Scientist: How does a nanobody grip a surface where small, mostly nonpolar residues lie beside charged arginines and aspartates? Our target is a bacterial acyl carrier protein.

The target sequence is: MTVTANETFAADAVAAHLKQFIVDALFIDMEPAEITDDMLLGTDVGVDSLGFAELLAHLEDEYGISVTDGEFVPDNFATVGRIVALVGRKLAG

The starting nanobody is: QVQLVESGGGLVQAGGSLRLSCAASRSIFSINLMGWYRQAPGKQRELVADITRGGSTAYADSVKGRFTIARDNAKNTAYLQMNSLKPEDTAVYYCNAISGGNLFISLWGQGTQVTVSS

Folding the sequences together gives this model.
């Protein structure tokens, strides 16, 4: 992937990775590109409680971050866009 | 390079309103998340509200229904409308932006004092 100045490529890369993980590892019957950043992962995409736990574990392992119980909440996990915001905040320190 | 400039703080009576603004000094397309934190004396800095590039918002429970965050991507500016202010809202309010370019980088404003008199 070619990076250009002032683009949000790191955020886009996390979003793309999450969409691929959701499809492949959580066995969601969609193409990754069909998952928009705004879709509700629970109701629109079909991720269940076990899927969210697997997603949490994956994020912590992939990005080397620690997500607290207070952070593992719908405001942070409802959509790909919110998860990207959480990952970005944790990686920025 | 990029600086965050905050404005809109001040002294207001309980029940009043204030609008905080936070403007990035230069246009960059890498700002993924903008938000407001606050810190009262003797307390840790706490999240008040944030908003993603796509417009998804989140709020601290203590401000839900009273505060509204908005973002104008064309102006690289975030706004925090604070209504029904209470003395417990008194704090220094800091704008924060998370860049998502090559790396995620946290940028902070200088802070603006909000004081709510009873």
């Amino acid at each position: 992937m070619t990076v250009t100045a002032n683009e949000t490529f790191a955020a886009d890369a996390v979003a793309a990775h999450l969409k691929q993980f959701i499809v492949d590892a959580l066995f969601i019957d969609m193409e990754p590109a069909e998952i928009t950043d705004d879709m509700l992962l629970g109701t629109d995409v079909g991720v269940d409680s076990l899927g969210f736990a697997e997603l949490l574990a994956h994020l912590e392992d992939e990005y080397g971050i620690s997500v607290t119980d207070g952070e593992f909440v719908p405001d942070n996990f409802a959509t790909v866009g919110r998860i990207v915001a959480l990952v970005g905040r944790k990686l920025a320190g | 390079q990029v600086q965050l400039v905050e404005s809109g703080g001040g002294l207001v009576q309980a029940g009043g309103s204030l609008r905080l603004s936070c403007a990035a000094s230069r246009s960059i397309f890498s700002i993924n998340l903008m938000g407001w934190y606050r810190q009262a004396p003797g307390k840790q800095r706490e999240l008040v509200a944030d908003i993603t590039r796509g417009g998804s918002t989140a709020y601290a429970d203590s401000v839900k229904g009273r505060f509204t965050i908005a973002r104008d991507n064309a102006k690289n500016t975030a706004y925090l409308q604070m209504n029904s202010l209470k003395p417990e809202d008194t704090a220094v309010y800091y704008c924060n932006a998370i860049s998502g370019g090559n790396l995620f980088i946290s940028l902070w404003g200088q802070g603006t004092q909000v004081t709510v008199s009873s």

Colleague: It has to cover the nonpolar patches while giving nearby charges a partner. The structures and binding effects here are all computed predictions, not measurements. Numbering runs sequentially along each chain, without an antibody scheme.

Scientist: Take Thr52Lys/Gly100Ser. In CDR2, Thr52 rests against the target's Arg82; in CDR3, Gly100 makes backbone hydrogen bonds with the target's Ala10 and Ala11. Is this variant a predicted improvement or regression?

Colleague: A large regression, with no reliable binding arrangement. Lysine may be repelled by Arg82, but this variant cannot separate the changes.

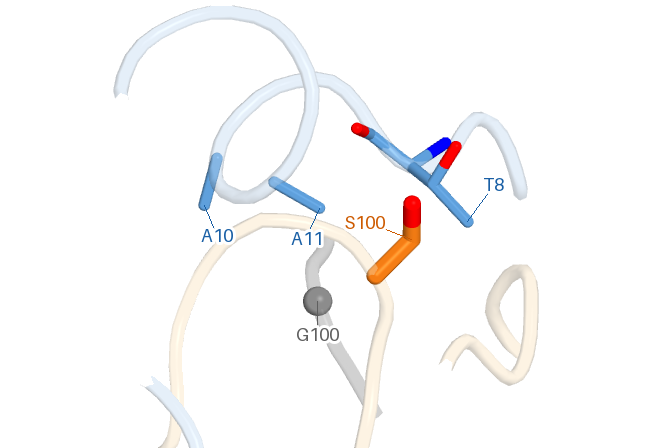
Gly100Ser is overlaid on the earlier pose near Thr8, Ala10 and Ala11, with the old side chain gray, the new one orange and target residues blue. Only one of the repeated predictions is pictured each time, with dashes for its possible hydrogen bonds; some don't hold up in repeat predictions, and the text doesn't count them.

Scientist: Gly100Arg/Ser106Ala replaces that glycine and a CDR3 serine that grazes the target's Ala92. Do the predictions favour it?

Colleague: They strongly disfavour it, and no dependable complex emerges. Arginine may be too bulky where the backbones meet, though Ser106Ala could contribute.

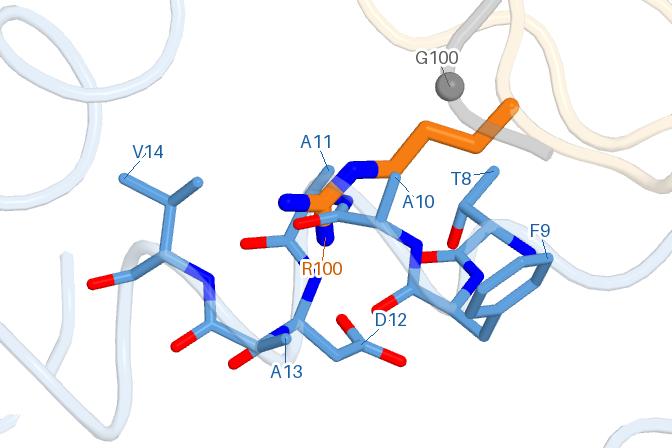
Gly100Arg is overlaid on the earlier pose beside target residues Thr8 through Val14.

Scientist: Ser56 in CDR2 lies against the target's Arg82 and hydrogen-bonds to it through the backbone. Is predicted binding better after Ser56Lys?

Colleague: No, far worse, and the binder's placement becomes uncertain. A long, positive side chain probably suits that arginine poorly.

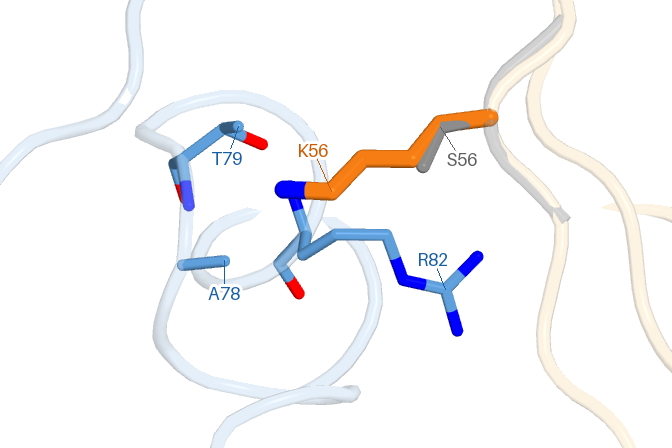
Ser56Lys is overlaid on the earlier pose near the target's Ala78, Thr79 and Arg82.

Scientist: Tyr59 in CDR2 just brushes the target's Asp75. Is Tyr59Arg a predicted improvement or regression?

Colleague: Neither; it performs on par, so the starting design stays. Arginine also only skims Asp75, apparently too peripheral to form a salt bridge.

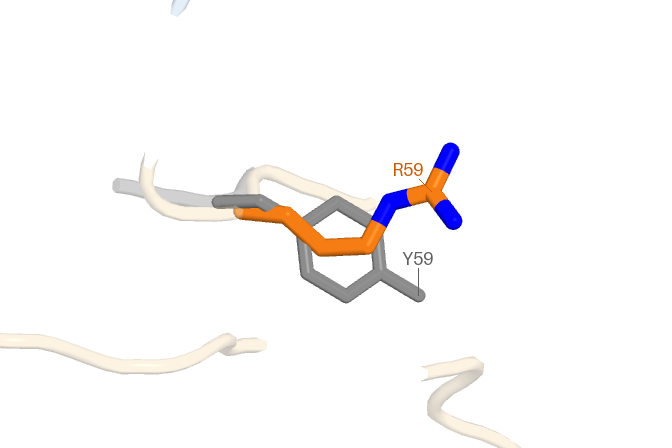
Tyr59Arg is shown with no target residue close enough to draw.

Scientist: Asp50 in CDR2 forms salt bridges with the target's Arg82 and Arg89. Does Asp50Glu favour or disfavour predicted binding?

Colleague: It disfavours it heavily, leaving no credible docking. The charge is unchanged, so the extra methylene probably puts the carboxylate out of position.

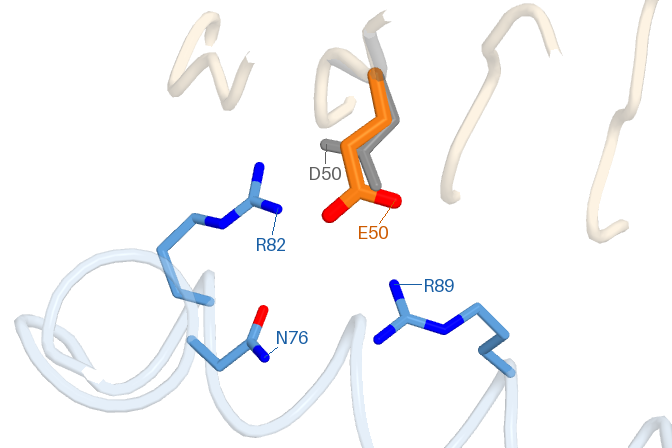
Asp50Glu is overlaid on the earlier pose near the target's Asn76, Arg82 and Arg89.

Scientist: And Asp50Trp, at that same salt-bridging position? Is modelled binding better?

Colleague: Much worse, again without a trustworthy complex. Tryptophan can stack against arginine, but here it removes the charge and adds bulk where the fit seems exacting.

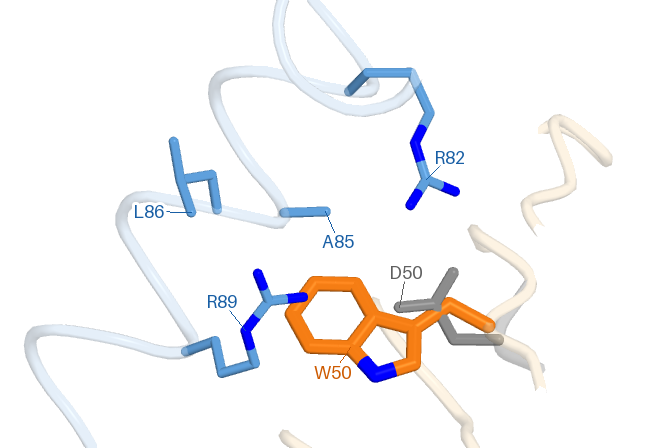
Asp50Trp is overlaid on the earlier pose near the target's Arg82, Ala85, Leu86 and Arg89.

Scientist: What about Gly100Ser alone, where the backbone meets the target's Ala10 and Ala11? A predicted improvement or regression?

Colleague: An improvement, and it becomes the running best. Ser100 makes backbone hydrogen bonds with the target's Phe9 and Ala10 and nestles against Ala11, while the binder's Asn32 loses its packing there. A small side chain seems to add contact without crowding. This also points to Thr52Lys as the liability in the earlier pair.

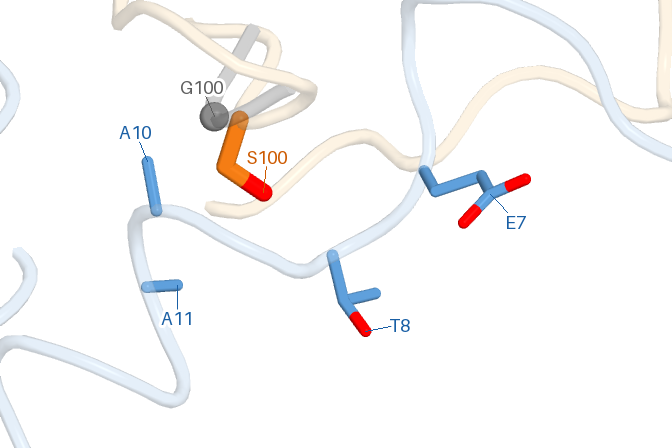
Gly100Ser is shown near the target's Glu7, Thr8, Ala10 and Ala11.

Scientist: Phe104 in CDR3 sits among the target's Ala10, Ala11, Val14, Gly88, Leu91 and Ala92. Do the predictions favour Phe104Leu?

Colleague: They weigh heavily against it, and the binder finds no convincing position. Leucine is still hydrophobic, but probably cannot fill that space as a broad ring does.

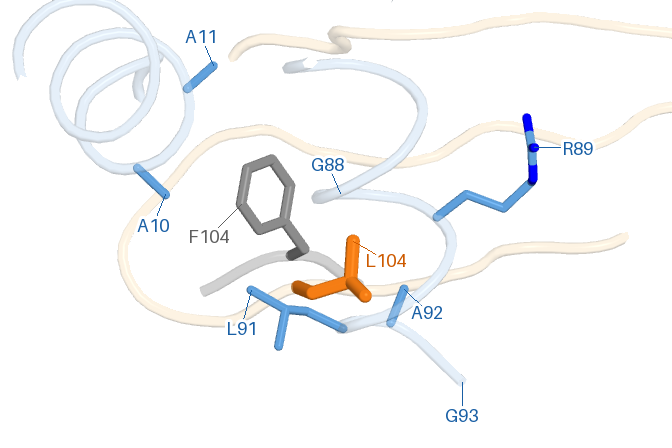
Phe104Leu is overlaid on the earlier pose near target residues including Ala10, Ala11, Gly88, Leu91 and Ala92.

Scientist: Asn32 in CDR1 now only grazes the target's Ala11, Val84 and Ala85. Is predicted binding better after Asn32Tyr?

Colleague: Far better, yes, and the change is carried forward. Tyrosine packs against those residues and hydrogen-bonds to the backbone of the target's Gly81. Its ring likely covers the nonpolar patch while its hydroxyl anchors the tip.

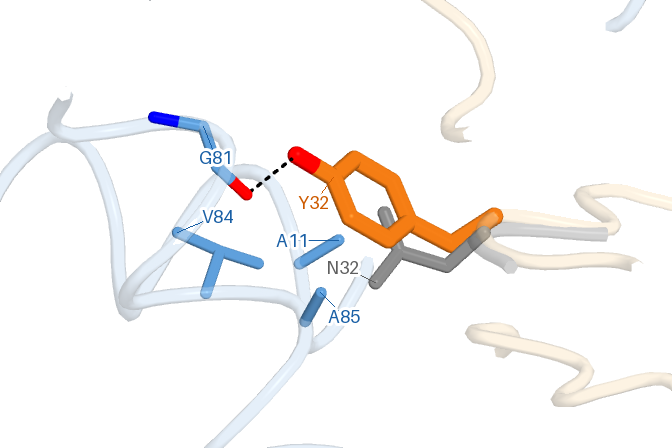
Asn32Tyr is shown with the target's Ala11, Gly81, Val84 and Ala85.

Scientist: Tyr32Phe keeps the ring over that patch and removes the hydroxyl. A predicted improvement or regression?

Colleague: A large regression, with no well-defined binding mode. Since only the hydroxyl differs, the bond to Gly81 looks important.

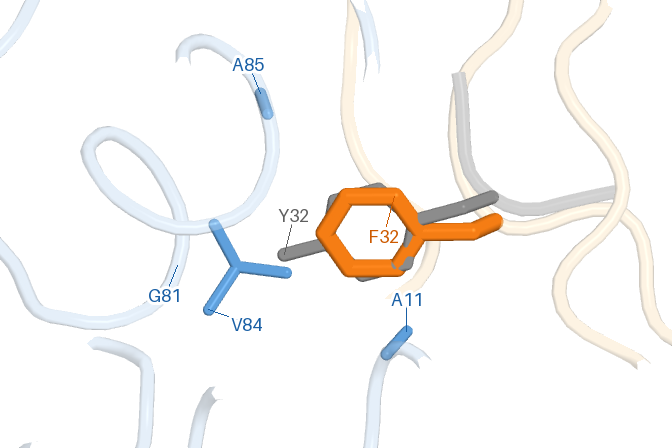
Tyr32Phe is shown with the target's Ala11, Gly81, Val84 and Ala85.

Scientist: Ser56Asp/Thr57Gln changes the serine against the target's Arg82 and its CDR2 neighbour, which scarcely reaches that arginine. Does it favour predicted binding?

Colleague: It strongly disfavours it. Asp56 keeps the Arg82 contacts and adds a hydrogen bond to the target's Thr79, but Gln57 makes no lasting contact. The binder's Thr52 and Ala58 lose their packing on Arg82 and Asp75, respectively. The loop may shift, and either change could be responsible.

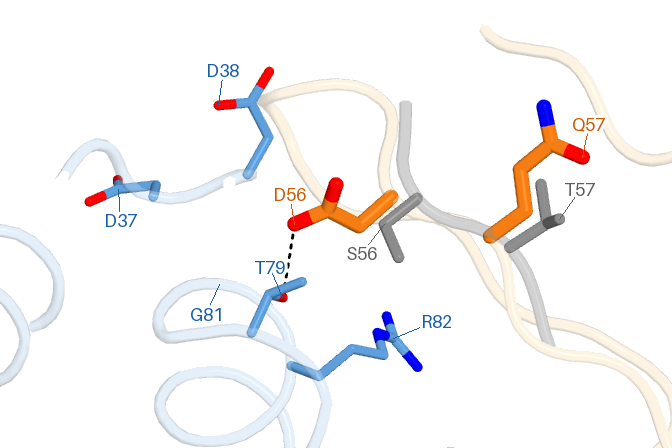
Ser56Asp/Thr57Gln is shown near the target's Asp37, Asp38, Thr79, Gly81 and Arg82.

Scientist: Ala58 in CDR2 rests on the target's Asp75, and Leu103 in CDR3 brushes its Ala10. Is modelled binding better after Ala58Ile/Leu103Gln?

Colleague: Better, yes, and both changes join the running best. Ile58 reaches Arg82 as well as Asp75, while Gln103 has no persistent target contact. The binder's Ser56 gains a hydrogen bond to Arg82, though it and Thr52 stop packing there. Isoleucine may cover the nonpolar stems of those charged residues, but neither change is isolated.

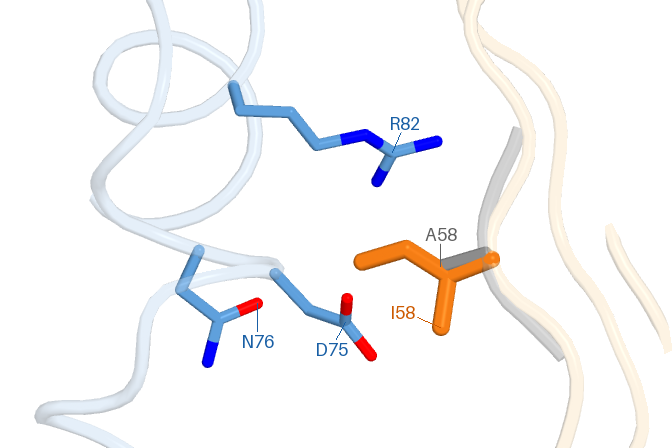
Ala58Ile is shown with the target's Asp75, Asn76 and Arg82.

Scientist: Tyr32Leu/Ser56Asp replaces the tyrosine bonded to the target's Gly81 and the serine bonded to its Arg82. A predicted improvement or regression?

Colleague: A large regression. Asp56 forms a salt bridge with Arg82, and the binder's Thr52 packs there again. Leu32 keeps the target's Val84 and Ala85 but loses Ala11 and Gly81. That loss may outweigh the salt bridge, although Asp56 could itself be costly.

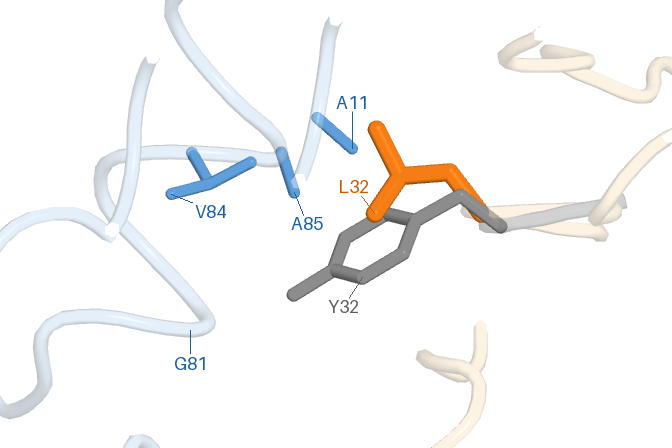
Tyr32Leu is shown with the target's Ala11, Gly81, Val84 and Ala85.

Scientist: Ser27 in CDR1 has no regular contact with the target. Does Ser27Arg favour or disfavour predicted binding?

Colleague: Neither, it seems, so it is not kept. Arg27 skims the target's Met1 and Thr2. The binder's Ser30 and Arg53 pick up the target's Thr8, and Ser100 regains a backbone bond with Phe9. Why these additions bring no clear gain is not evident.

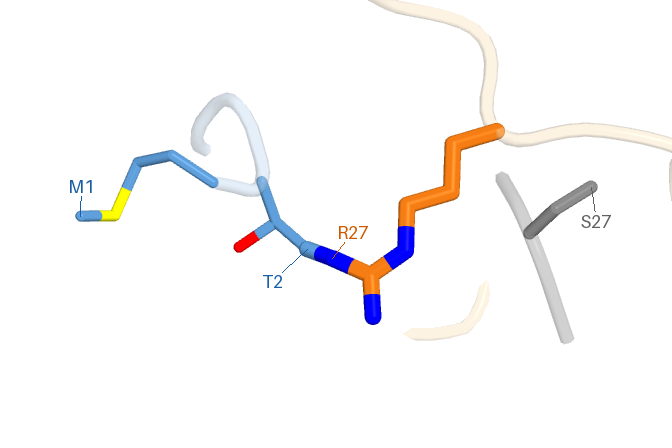
Ser27Arg is shown near the target's Met1 and Thr2.

Scientist: Tyr32Trp/Asp50Ala replaces the ring beside the target's Gly81 and the carboxylate paired with its Arg82 and Arg89. Is predicted binding better?

Colleague: No, far worse, and no reliable arrangement is found. Alanine cannot form salt bridges and tryptophan lacks the hydroxyl, so either change might explain it.

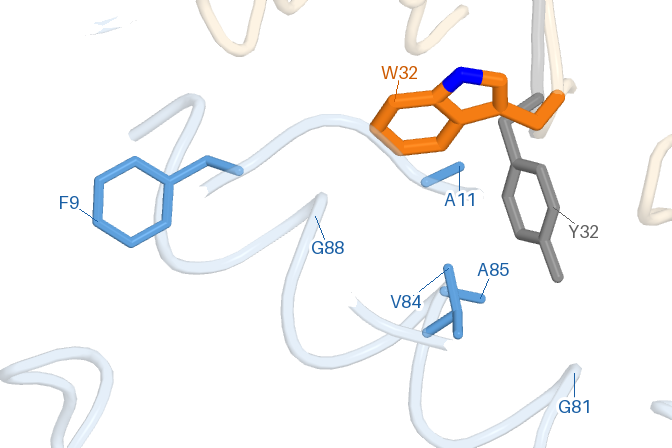
Tyr32Trp is overlaid on the earlier pose near target residues including Ala11, Gly81, Val84 and Ala85.

Scientist: Leu33 in CDR1 lies against the target's Ala85. Is Leu33Tyr a predicted improvement or regression?

Colleague: A large regression. Tyr33 leans on the target's Arg89 instead, and the binder's Ser100 stops packing against Ala11. The ring is probably too large and disturbs the surrounding fit.

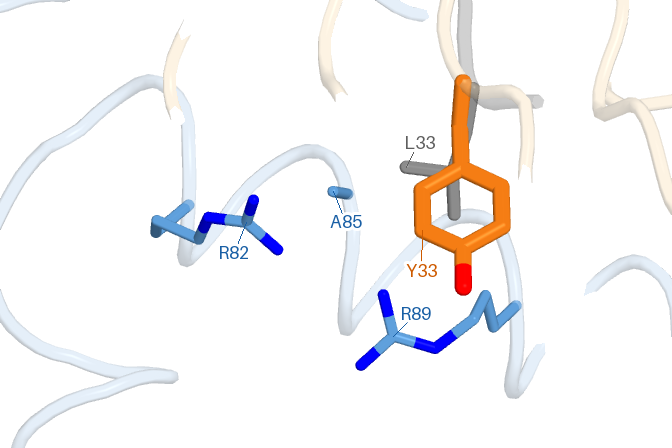
Leu33Tyr is shown with the target's Arg82, Ala85 and Arg89.

Scientist: Which design comes out best overall?

Colleague: Asn32Tyr/Ala58Ile/Gly100Ser/Leu103Gln, predicted to bind far better than the start, with a confidently modelled interface.

Its sequence is: QVQLVESGGGLVQAGGSLRLSCAASRSIFSIYLMGWYRQAPGKQRELVADITRGGSTIYADSVKGRFTIARDNAKNTAYLQMNSLKPEDTAVYYCNAISSGNQFISLWGQGTQVTVSS

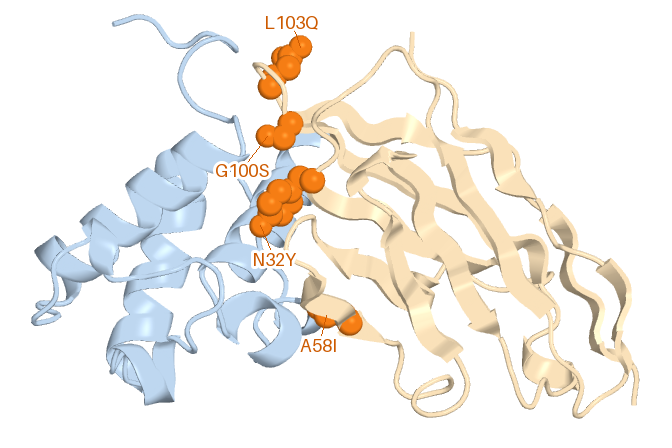
The final complex is shown with the target pale blue, the binder pale orange and the changed side chains as orange spheres.

Scientist: So what does this target want from a binder?

Colleague: The predictions favour aromatic rings over its nonpolar patches: the binder's Phe104 against the target's Val14, Gly88, Leu91 and Ala92, and Tyr32 over Ala11, Val84 and Ala85, with a hydroxyl for Gly81. At the target's Arg82 and Arg89, they favour the short carboxylate of the binder's Asp50.

Around these anchors, they favour modest binder side chains: Leu33 on the target's Ala85, Ser100 against Ala11 and Ser56 bonded to Arg82. Ile58 fits nearby, though its benefit is not isolated. The binder's Arg53 pairs with the target's Asp12, and Ile98 covers Gly88, Arg89 and Ala92, but neither is varied.

The predictions argue against lysine near Arg82, extra bulk at binder positions 33 and probably 100, and even conservative replacements of Tyr32, Asp50 or Phe104. Adding arginine at peripheral positions 27 or 59 brings no expected gain.